The target is a bacterial cytidine deaminase.

Target sequence: MNPEYQPLVDAARAALPLAQARYSGFRVAAALLCGDGTIVTGINVECSSYGGTICAERSALVGALSQGKSGFRAIAIATETEGPTMPCGICRQLLHDYAPGATVIAAGSNATAITTLRELLPHAFTL

Starting nanobody, numbered sequentially along the chain: EVQLVESGGGVVQPGGSLRLSCVASRISDFYGLNAWYRQTPGNQRDWLATIVGDSLTSYADSVKGRFTVSRDNAKNTVYLQMNSLRPEDTALYYCRDLINDYWGQGTLVTVSS

The predicted pose of the binder on its target:
């Protein structure tokens, strides 16, 4: 257990009821810590065309960027599963593009995993 | 390079108060995710409190209601206000940057008659 990260995890969990998981029922929420100290939450939003589905961490990042935020320090990802759920490949690449040094905190109901974006995508595509 | 420097430790009687400070040496950087720990000899560092951004805080049960963590962004400083101190609060107190995993050198708090 990692109690020191719990406040950011709890911010993500508070957003879980808002998740739009109409097809799978698998709710995900995220809390993104910005460089100015603000926290922006995001939820997954499922689309009947699965390629159009927006993951919680992408939702948080796009929302934060739309508010003019930058300097992202950490992102917590909360799920209802027992174990942690890591970002998908698309979300890893997007997070790397805008938050390459960020700490990733993935929390299920009874387990938490701490890593970095760098560790999740060590050979990121760059232009 | 980031360095964390704790200060404000000292000797205080039971029931007294102290305010610890943790100053980050790196200018203009605001870490956003900081914690306080304490350690007695021969033991692991015990987590006490975390502050995330400007507003989210959490506390270990042993200090909840007595200790308050806060941040002054303009000074790159995190504080720990310790009230109603007890002899078991005697320890070396550390601050930590949870993003970069940096620790300070510690400041000693002694609570004794």
């Amino acid at each position: 257990m990692n109690p020191e990260y719990q406040p950011l995890v709890d911010a993500a969990r508070a957003a879980l009821p808002l998740a739009q998981a109409r097809y799978s029922g698998f709710r995900v929420a995220a809390a993104l810590l910005c460089g100015d100290g603000t926290i922006v939450t995001g939820i997954n939003v499922e689309c009947s065309s699965y390629g159009g589905t927006i993951c919680a961490e992408r939702s948080a990042l796009v929302g934060a960027l739309s508010q003019g935020k930058s300097g992202f320090r950490a992102i917590a990802i909360a799920t209802e599963t027992e174990g942690p759920t890591m970002p998908c490949g698309i979300c890893r690449q997007l997070l790397h593009d805008y938050a390459p040094g960020a700490t990733v905190i993935a929390a299920g109901s009874n387990a938490t995993a701490i890593t970095t974006l760098r560790e999740l995508l060590p050979h990121a595509f760059t232009l | 390079e980031v360095q964390l420097v704790e200060s404000g430790g000292g000797v205080v009687q039971p029931g007294g108060s102290l305010r610890l400070s943790c100053v980050a040496s790196r200018i203009s950087d605001f870490y956003g995710l900081n914690a306080w720990y304490r350690q007695t000899p021969g033991n692991q560092r015990d987590w006490l409190a975390t502050i995330v951004g400007d507003s989210l805080t959490s506390y270990a049960d042993s200090v909840k209601g007595r200790f308050t963590v806060s941040r002054d962004n303009a000074k790159n400083t995190v504080y720990l206000q310790m009230n109603s101190l007890r002899p078991e609060d005697t320890a070396l107190y550390y601050c930590r940057d949870l993003i970069n995993d940096y620790w300070g050198q510690g400041t000693l708090v002694t609570v004794s008659s």

All structures and changes in binding described here are computational predictions, and none has been checked by measurement.

The first mutant carries R96->I in the nanobody's CDR3 and is predicted to bind more weakly than the starting design. R96 forms a salt bridge with the target's E4, whereas isoleucine finds no lasting partner. The likely cost is leaving that carboxylate without its countercharge, so arginine stays.

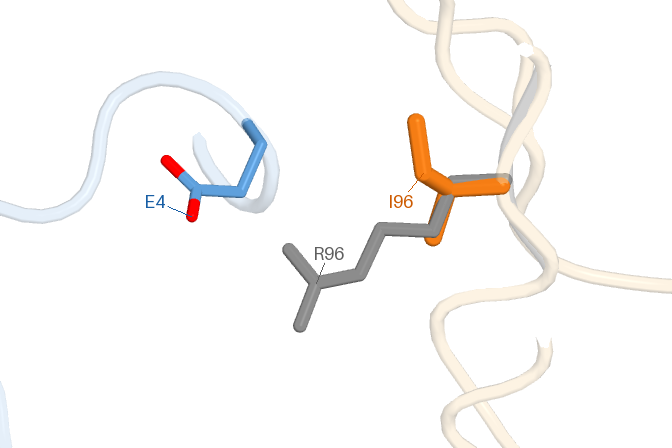
R96->I beside the target's E4, with the old side chain in gray, the new one in orange and target residues in blue. Only one of the repeated predictions is pictured each time, with dashes for its possible hydrogen bonds; a bond that most other predictions lack is treated as absent in the text.

With L33->F in CDR1, the nanobody is expected to be a stronger binder. Leucine rests only against the target's Y5. Phenylalanine keeps that contact and also reaches the target's L8, A74, I105 and its own L33. The broad ring appears to cover a hydrophobic patch, spanning helix and strands, that leucine leaves largely unused. This mutant becomes the current lead.

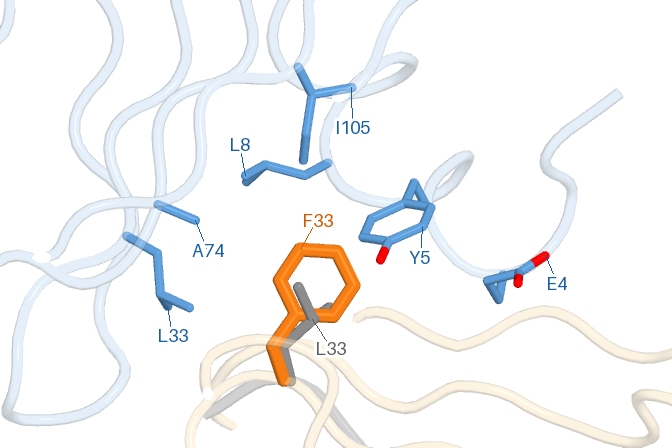
L33->F among target residues Y5, L8, L33, A74 and I105.

Combining the reversion F33->L with L98->R in CDR3 gives a mutant that is far inferior by the score. It cannot be placed reliably on the target, so its contacts are unknown. The reversion gives up the ring, but the starting design has leucine there and still docks. That points to R98, a long, charged residue replacing a leucine that fits against the target's E4 and Y5. Neither substitution is kept.

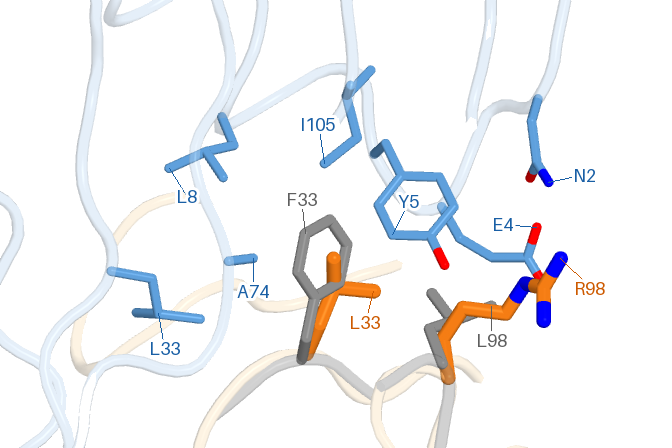
F33->L and L98->R near target residues E4, Y5, L8 and L33.

F33->D on its own is predicted to bind much more weakly than the current lead. No dependable binding arrangement emerges. Aspartate is short and charged, and probably can neither cover the hydrophobic patch nor shed its water cheaply there.

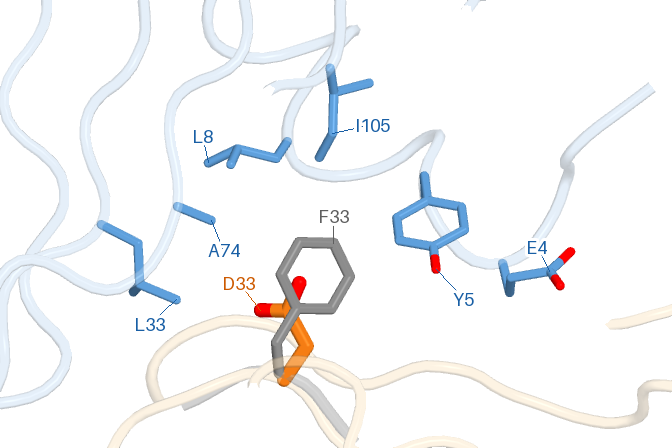
F33->D laid onto the earlier design's pose, near target residues Y5, L8, L33, A74 and I105.

The next mutant pairs F33->W with V52->S in CDR2 and is expected to be a far weaker binder. Its position on the target is also uncertain. Tryptophan may be too large for the space phenylalanine occupies, while serine removes the nonpolar surface that V52 presents to the target's P7 and L33. Either could be responsible, and both are dropped.

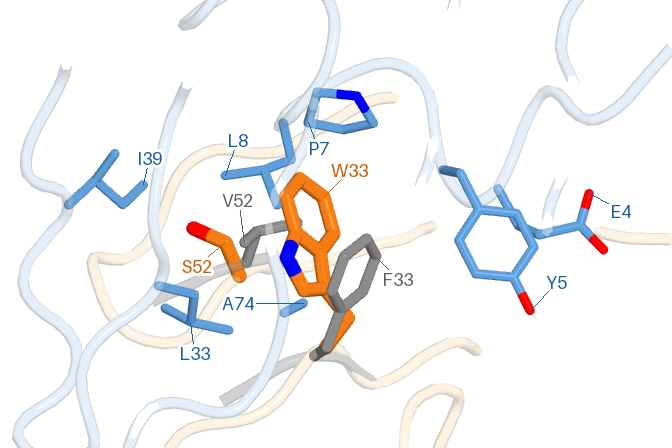
F33->W and V52->S laid onto the earlier design's pose, near target residues Y5, P7, L8 and L33.

T50->N in CDR2, together with L98->Y, scores as greatly inferior. In the current lead, T50 hydrogen-bonds to the backbone of the target's E4 and lies against E4 and P7, while L98 meets E4 and Y5. The mutant yields no trustworthy complex. Tyrosine may crowd the target helix, as arginine might, but the effect of asparagine cannot be separated out.

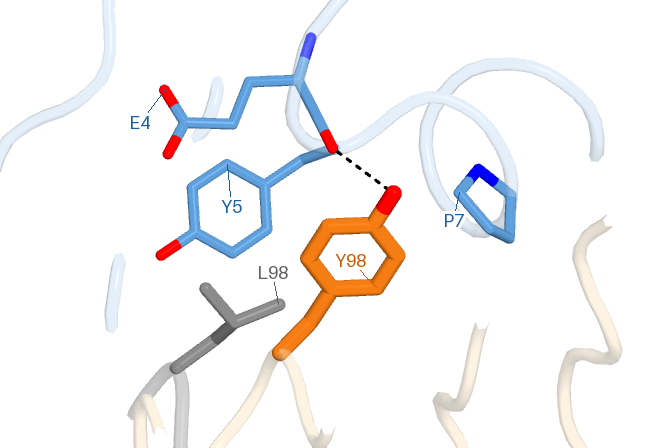
L98->Y near target residues E4, Y5 and P7.

The more conservative L98->I leaves predicted binding about the same. Isoleucine touches the target's E4 and Y5 just as leucine does, although the nanobody's framework residue Y37 loses its hydrogen bond to E4. An aliphatic side chain of similar size seems sufficient here. With no gain, the current lead keeps L98.

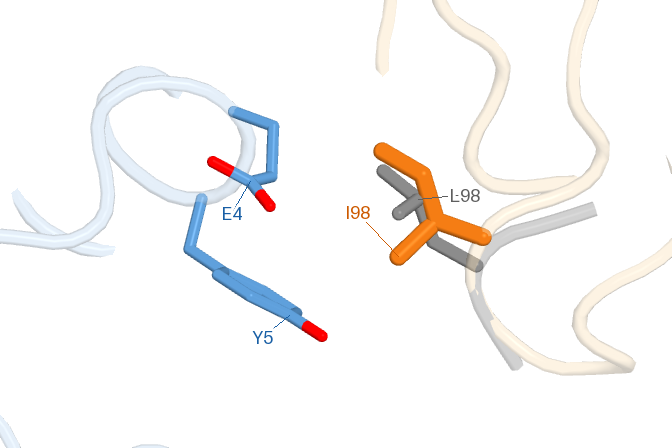
L98->I beside target residues E4 and Y5.

F33->Y is likewise on a par with the current lead by the score. Tyrosine preserves the ring's hydrophobic contacts and adds a hydrogen bond to the backbone of the target's Y5. A new hydrogen bond need not be a net gain, since it may only repay the cost of taking a polar group out of water. F33 remains.

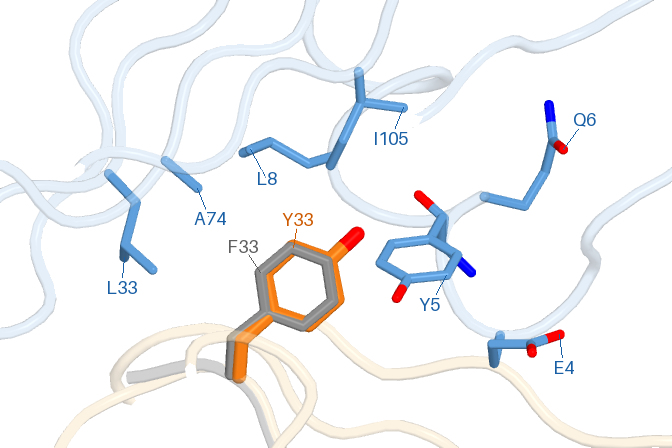
F33->Y among target residues Y5, L8, L33, A74 and I105.

A mutant with F30->S in CDR1 and G53->Q in CDR2 is predicted to bind more weakly. Neither residue at position 30 holds a steady contact with the target. G53 only grazes the target's L33 and G37, whereas glutamine leans on G37 and hydrogen-bonds to the backbone of D36. Meanwhile, the nanobody's F33 loses the target's A74, and its L56 loses P7. The added contacts may come at the price of a poorer fit elsewhere, though F30->S could also contribute. The pair is set aside.

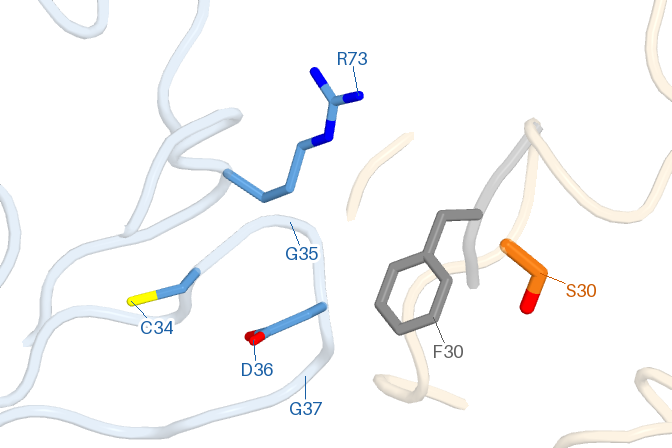
F30->S, shown with the target's C34 to G37 and R73.

F30->W with D54->S in CDR2 makes little difference to expected binding. Position 30 stays clear of the target. Position 54 keeps its hydrogen bond to the target's G37, which runs from backbone to backbone and so needs no particular side chain. The nanobody's Y31 gains a contact with the target's D36, but the current lead is not replaced.

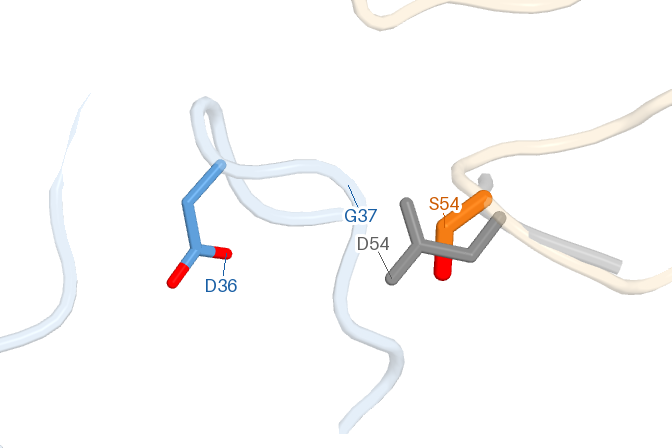
D54->S beside target residues D36 and G37.

G53->W alone is inferior by the score. Tryptophan lies against the target's D36 and G37, making more contact than glycine does, so the contacts do not explain the decline. Glycine may allow a backbone shape or a close approach that a side chain disturbs, and it is retained.

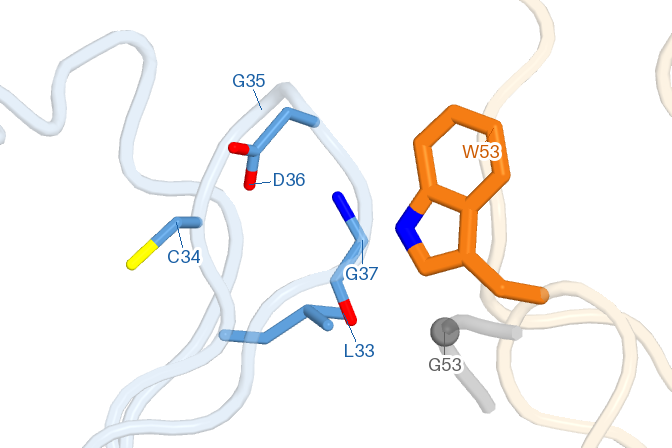
G53->W beside the target segment from L33 to G37.

Putting G53->V together with I99->V in CDR3 is predicted to weaken binding greatly. V53 meets the target's G37, while the nanobody's L56 loses contact with I39. V99 keeps isoleucine's contact with the target's R73 and adds a backbone hydrogen bond with T103. These modest shifts do not account for so large a drop. The result fits a preference for glycine at position 53, but V99 may share the blame, and neither is adopted.

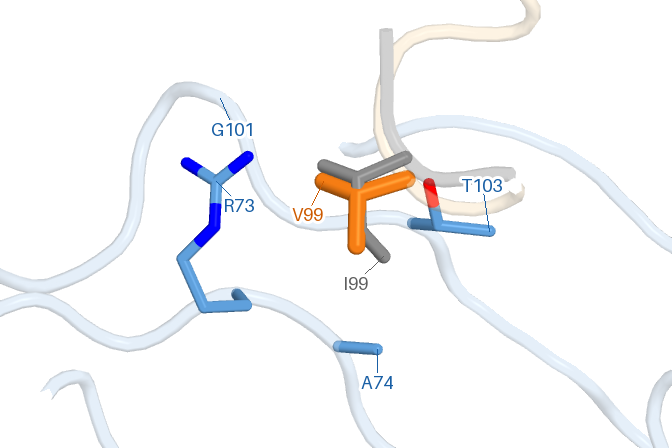
I99->V near target residues R73, A74 and T103.

Two CDR3 substitutions, L98->V and N100->D, produce a mutant that is expected to be a stronger binder. Valine maintains the contacts with the target's E4 and Y5. N100 has no steady partner, but aspartate, similar in shape and negatively charged, forms a salt bridge with the target's R73. The nanobody's I99 shifts from R73 to T103, and its Y37 loses the hydrogen bond to E4. The salt bridge is a plausible source of the gain, although neither substitution is tested alone. Both enter the current lead.

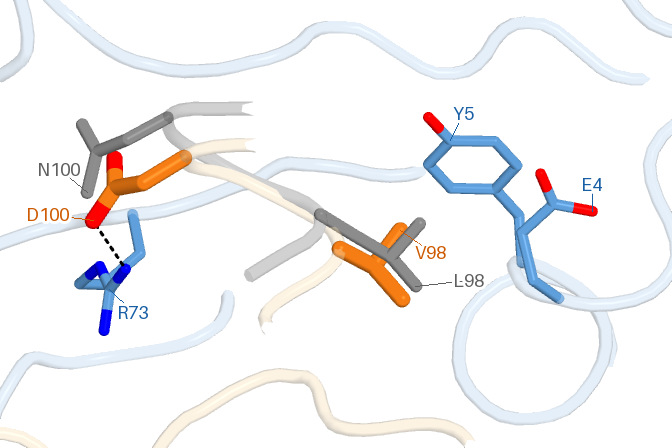
L98->V and N100->D with target residues E4, Y5 and R73.

On this background, F33->V with T50->N is predicted to bind more weakly. V33 reaches only the target's E4 and Y5, giving up L8, L33 and A74. N50 retains the hydrogen bond to the E4 backbone but loses the target's P7. The nanobody's Y37 regains its bond to E4, and I99 trades T103 for Y5 and R73, yet these changes apparently cannot offset the lost hydrophobic packing. F33 and T50 stay. Because this mutant still docks with N50, tyrosine at position 98 looks the likelier cause of the earlier failure to dock.

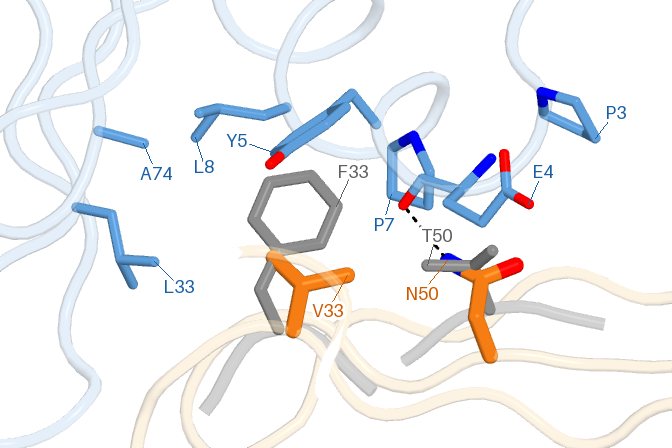
F33->V and T50->N near target residues E4, Y5, P7, L8, L33 and A74.

D29->V in CDR1 plus T57->W in CDR2 is expected to bind about as well as the current lead. Valine loses aspartate's faint contact with the target's G35, and tryptophan, like threonine, merely brushes P7. The nanobody's L56 picks up the target's L8 and A11 without evident benefit. Both substituted positions seem peripheral in this complex, and the changes are not carried forward.

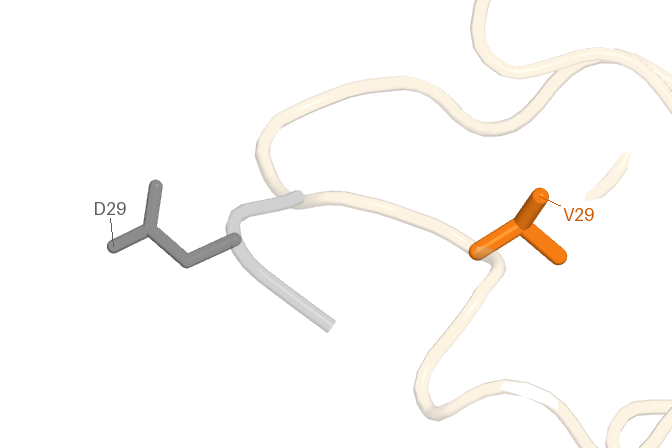
D29->V with the old binder laid onto the new pose, and no target residue close enough to be drawn.

The mutant carrying G32->N in CDR1 and I99->L is superior by the score. G32 scarcely reaches the target's L33, whereas asparagine settles against G37 in the neighboring loop. Leucine keeps isoleucine's contacts with the target's A74 and T103 and adds R73, perhaps because branching farther from the backbone suits this surface. Either or both could supply the gain, and the pair becomes part of the current lead.

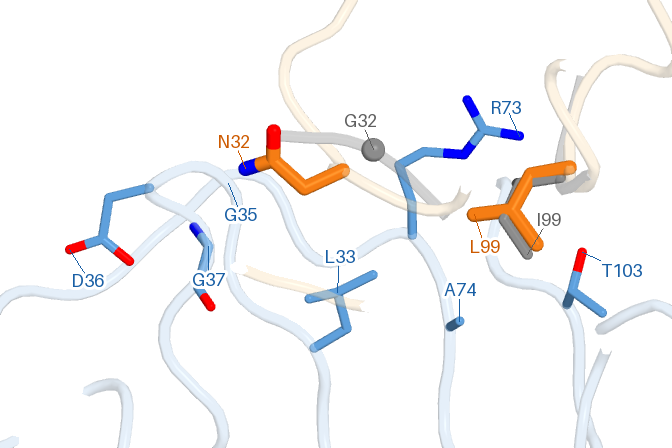
G32->N and I99->L with target residues L33, G37, R73, A74 and T103.

Making Y31->W and F33->Y together in CDR1 gives what is expected to be a weaker binder. Y31 rests against the target's R73, and tryptophan loses that contact. Y33 hydrogen-bonds to the backbone of the target's E4 and keeps Y5, L8 and L33, but lets go of A74. The nanobody's T50 loses its own bond to that backbone, despite new contacts from F30 to R73, N32 to the C34 backbone and Y37 to E4. F33->Y alone is neutral in an earlier background, which casts suspicion on W31, though the tyrosine also sits differently here. Neither is kept.

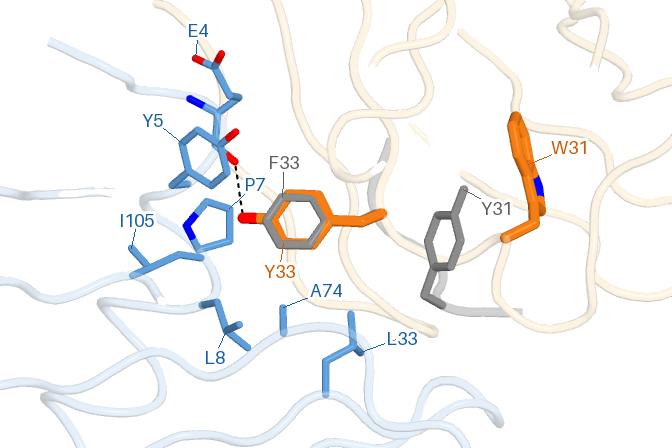
Y31->W and F33->Y, shown with target residues E4, Y5, L8, L33 and A74.

The best design overall carries G32->N, L33->F, L98->V, I99->L and N100->D. It is predicted to bind far more tightly than the starting nanobody, and its interface is modelled with confidence.

Final sequence: EVQLVESGGGVVQPGGSLRLSCVASRISDFYNFNAWYRQTPGNQRDWLATIVGDSLTSYADSVKGRFTVSRDNAKNTVYLQMNSLRPEDTALYYCRDVLDDYWGQGTLVTVSS

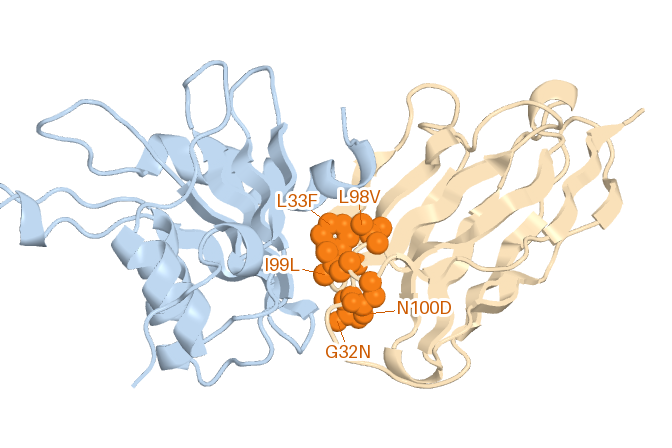
The final complex, with the target in pale blue, the nanobody in pale orange and side chains that differ from the start as orange spheres.

Against this target, the predictions favor a phenyl-sized ring at nanobody position 33, covering the patch formed by the target's Y5, L8, L33 and A74. Phenylalanine there is the one gain traced to a single substitution. They also favor opposite charges at two sites: R96 for the target's E4 and, less firmly, D100 for its R73, which in the final model also pairs with the nanobody's D29 and rests against Y31.

Around these anchors, the preferred design has a compact aliphatic residue at 98 against the target's E4 and Y5, leucine at 99 against R73, A74 and T103, and asparagine at 32 against G37. It keeps T50 bonded to the E4 backbone, with W47, V52, L56 and S58 also lining the target helix.

The predictions argue against a small or charged residue at 33, removing the charge at 96, replacing G53, and probably a long or bulky side chain at 98. Tryptophan at 31 or 33 appears only in unfavorable pairs and deserves caution. Extra hydrogen bonds and peripheral contacts offer little predicted benefit by themselves, especially when they disturb the central hydrophobic packing.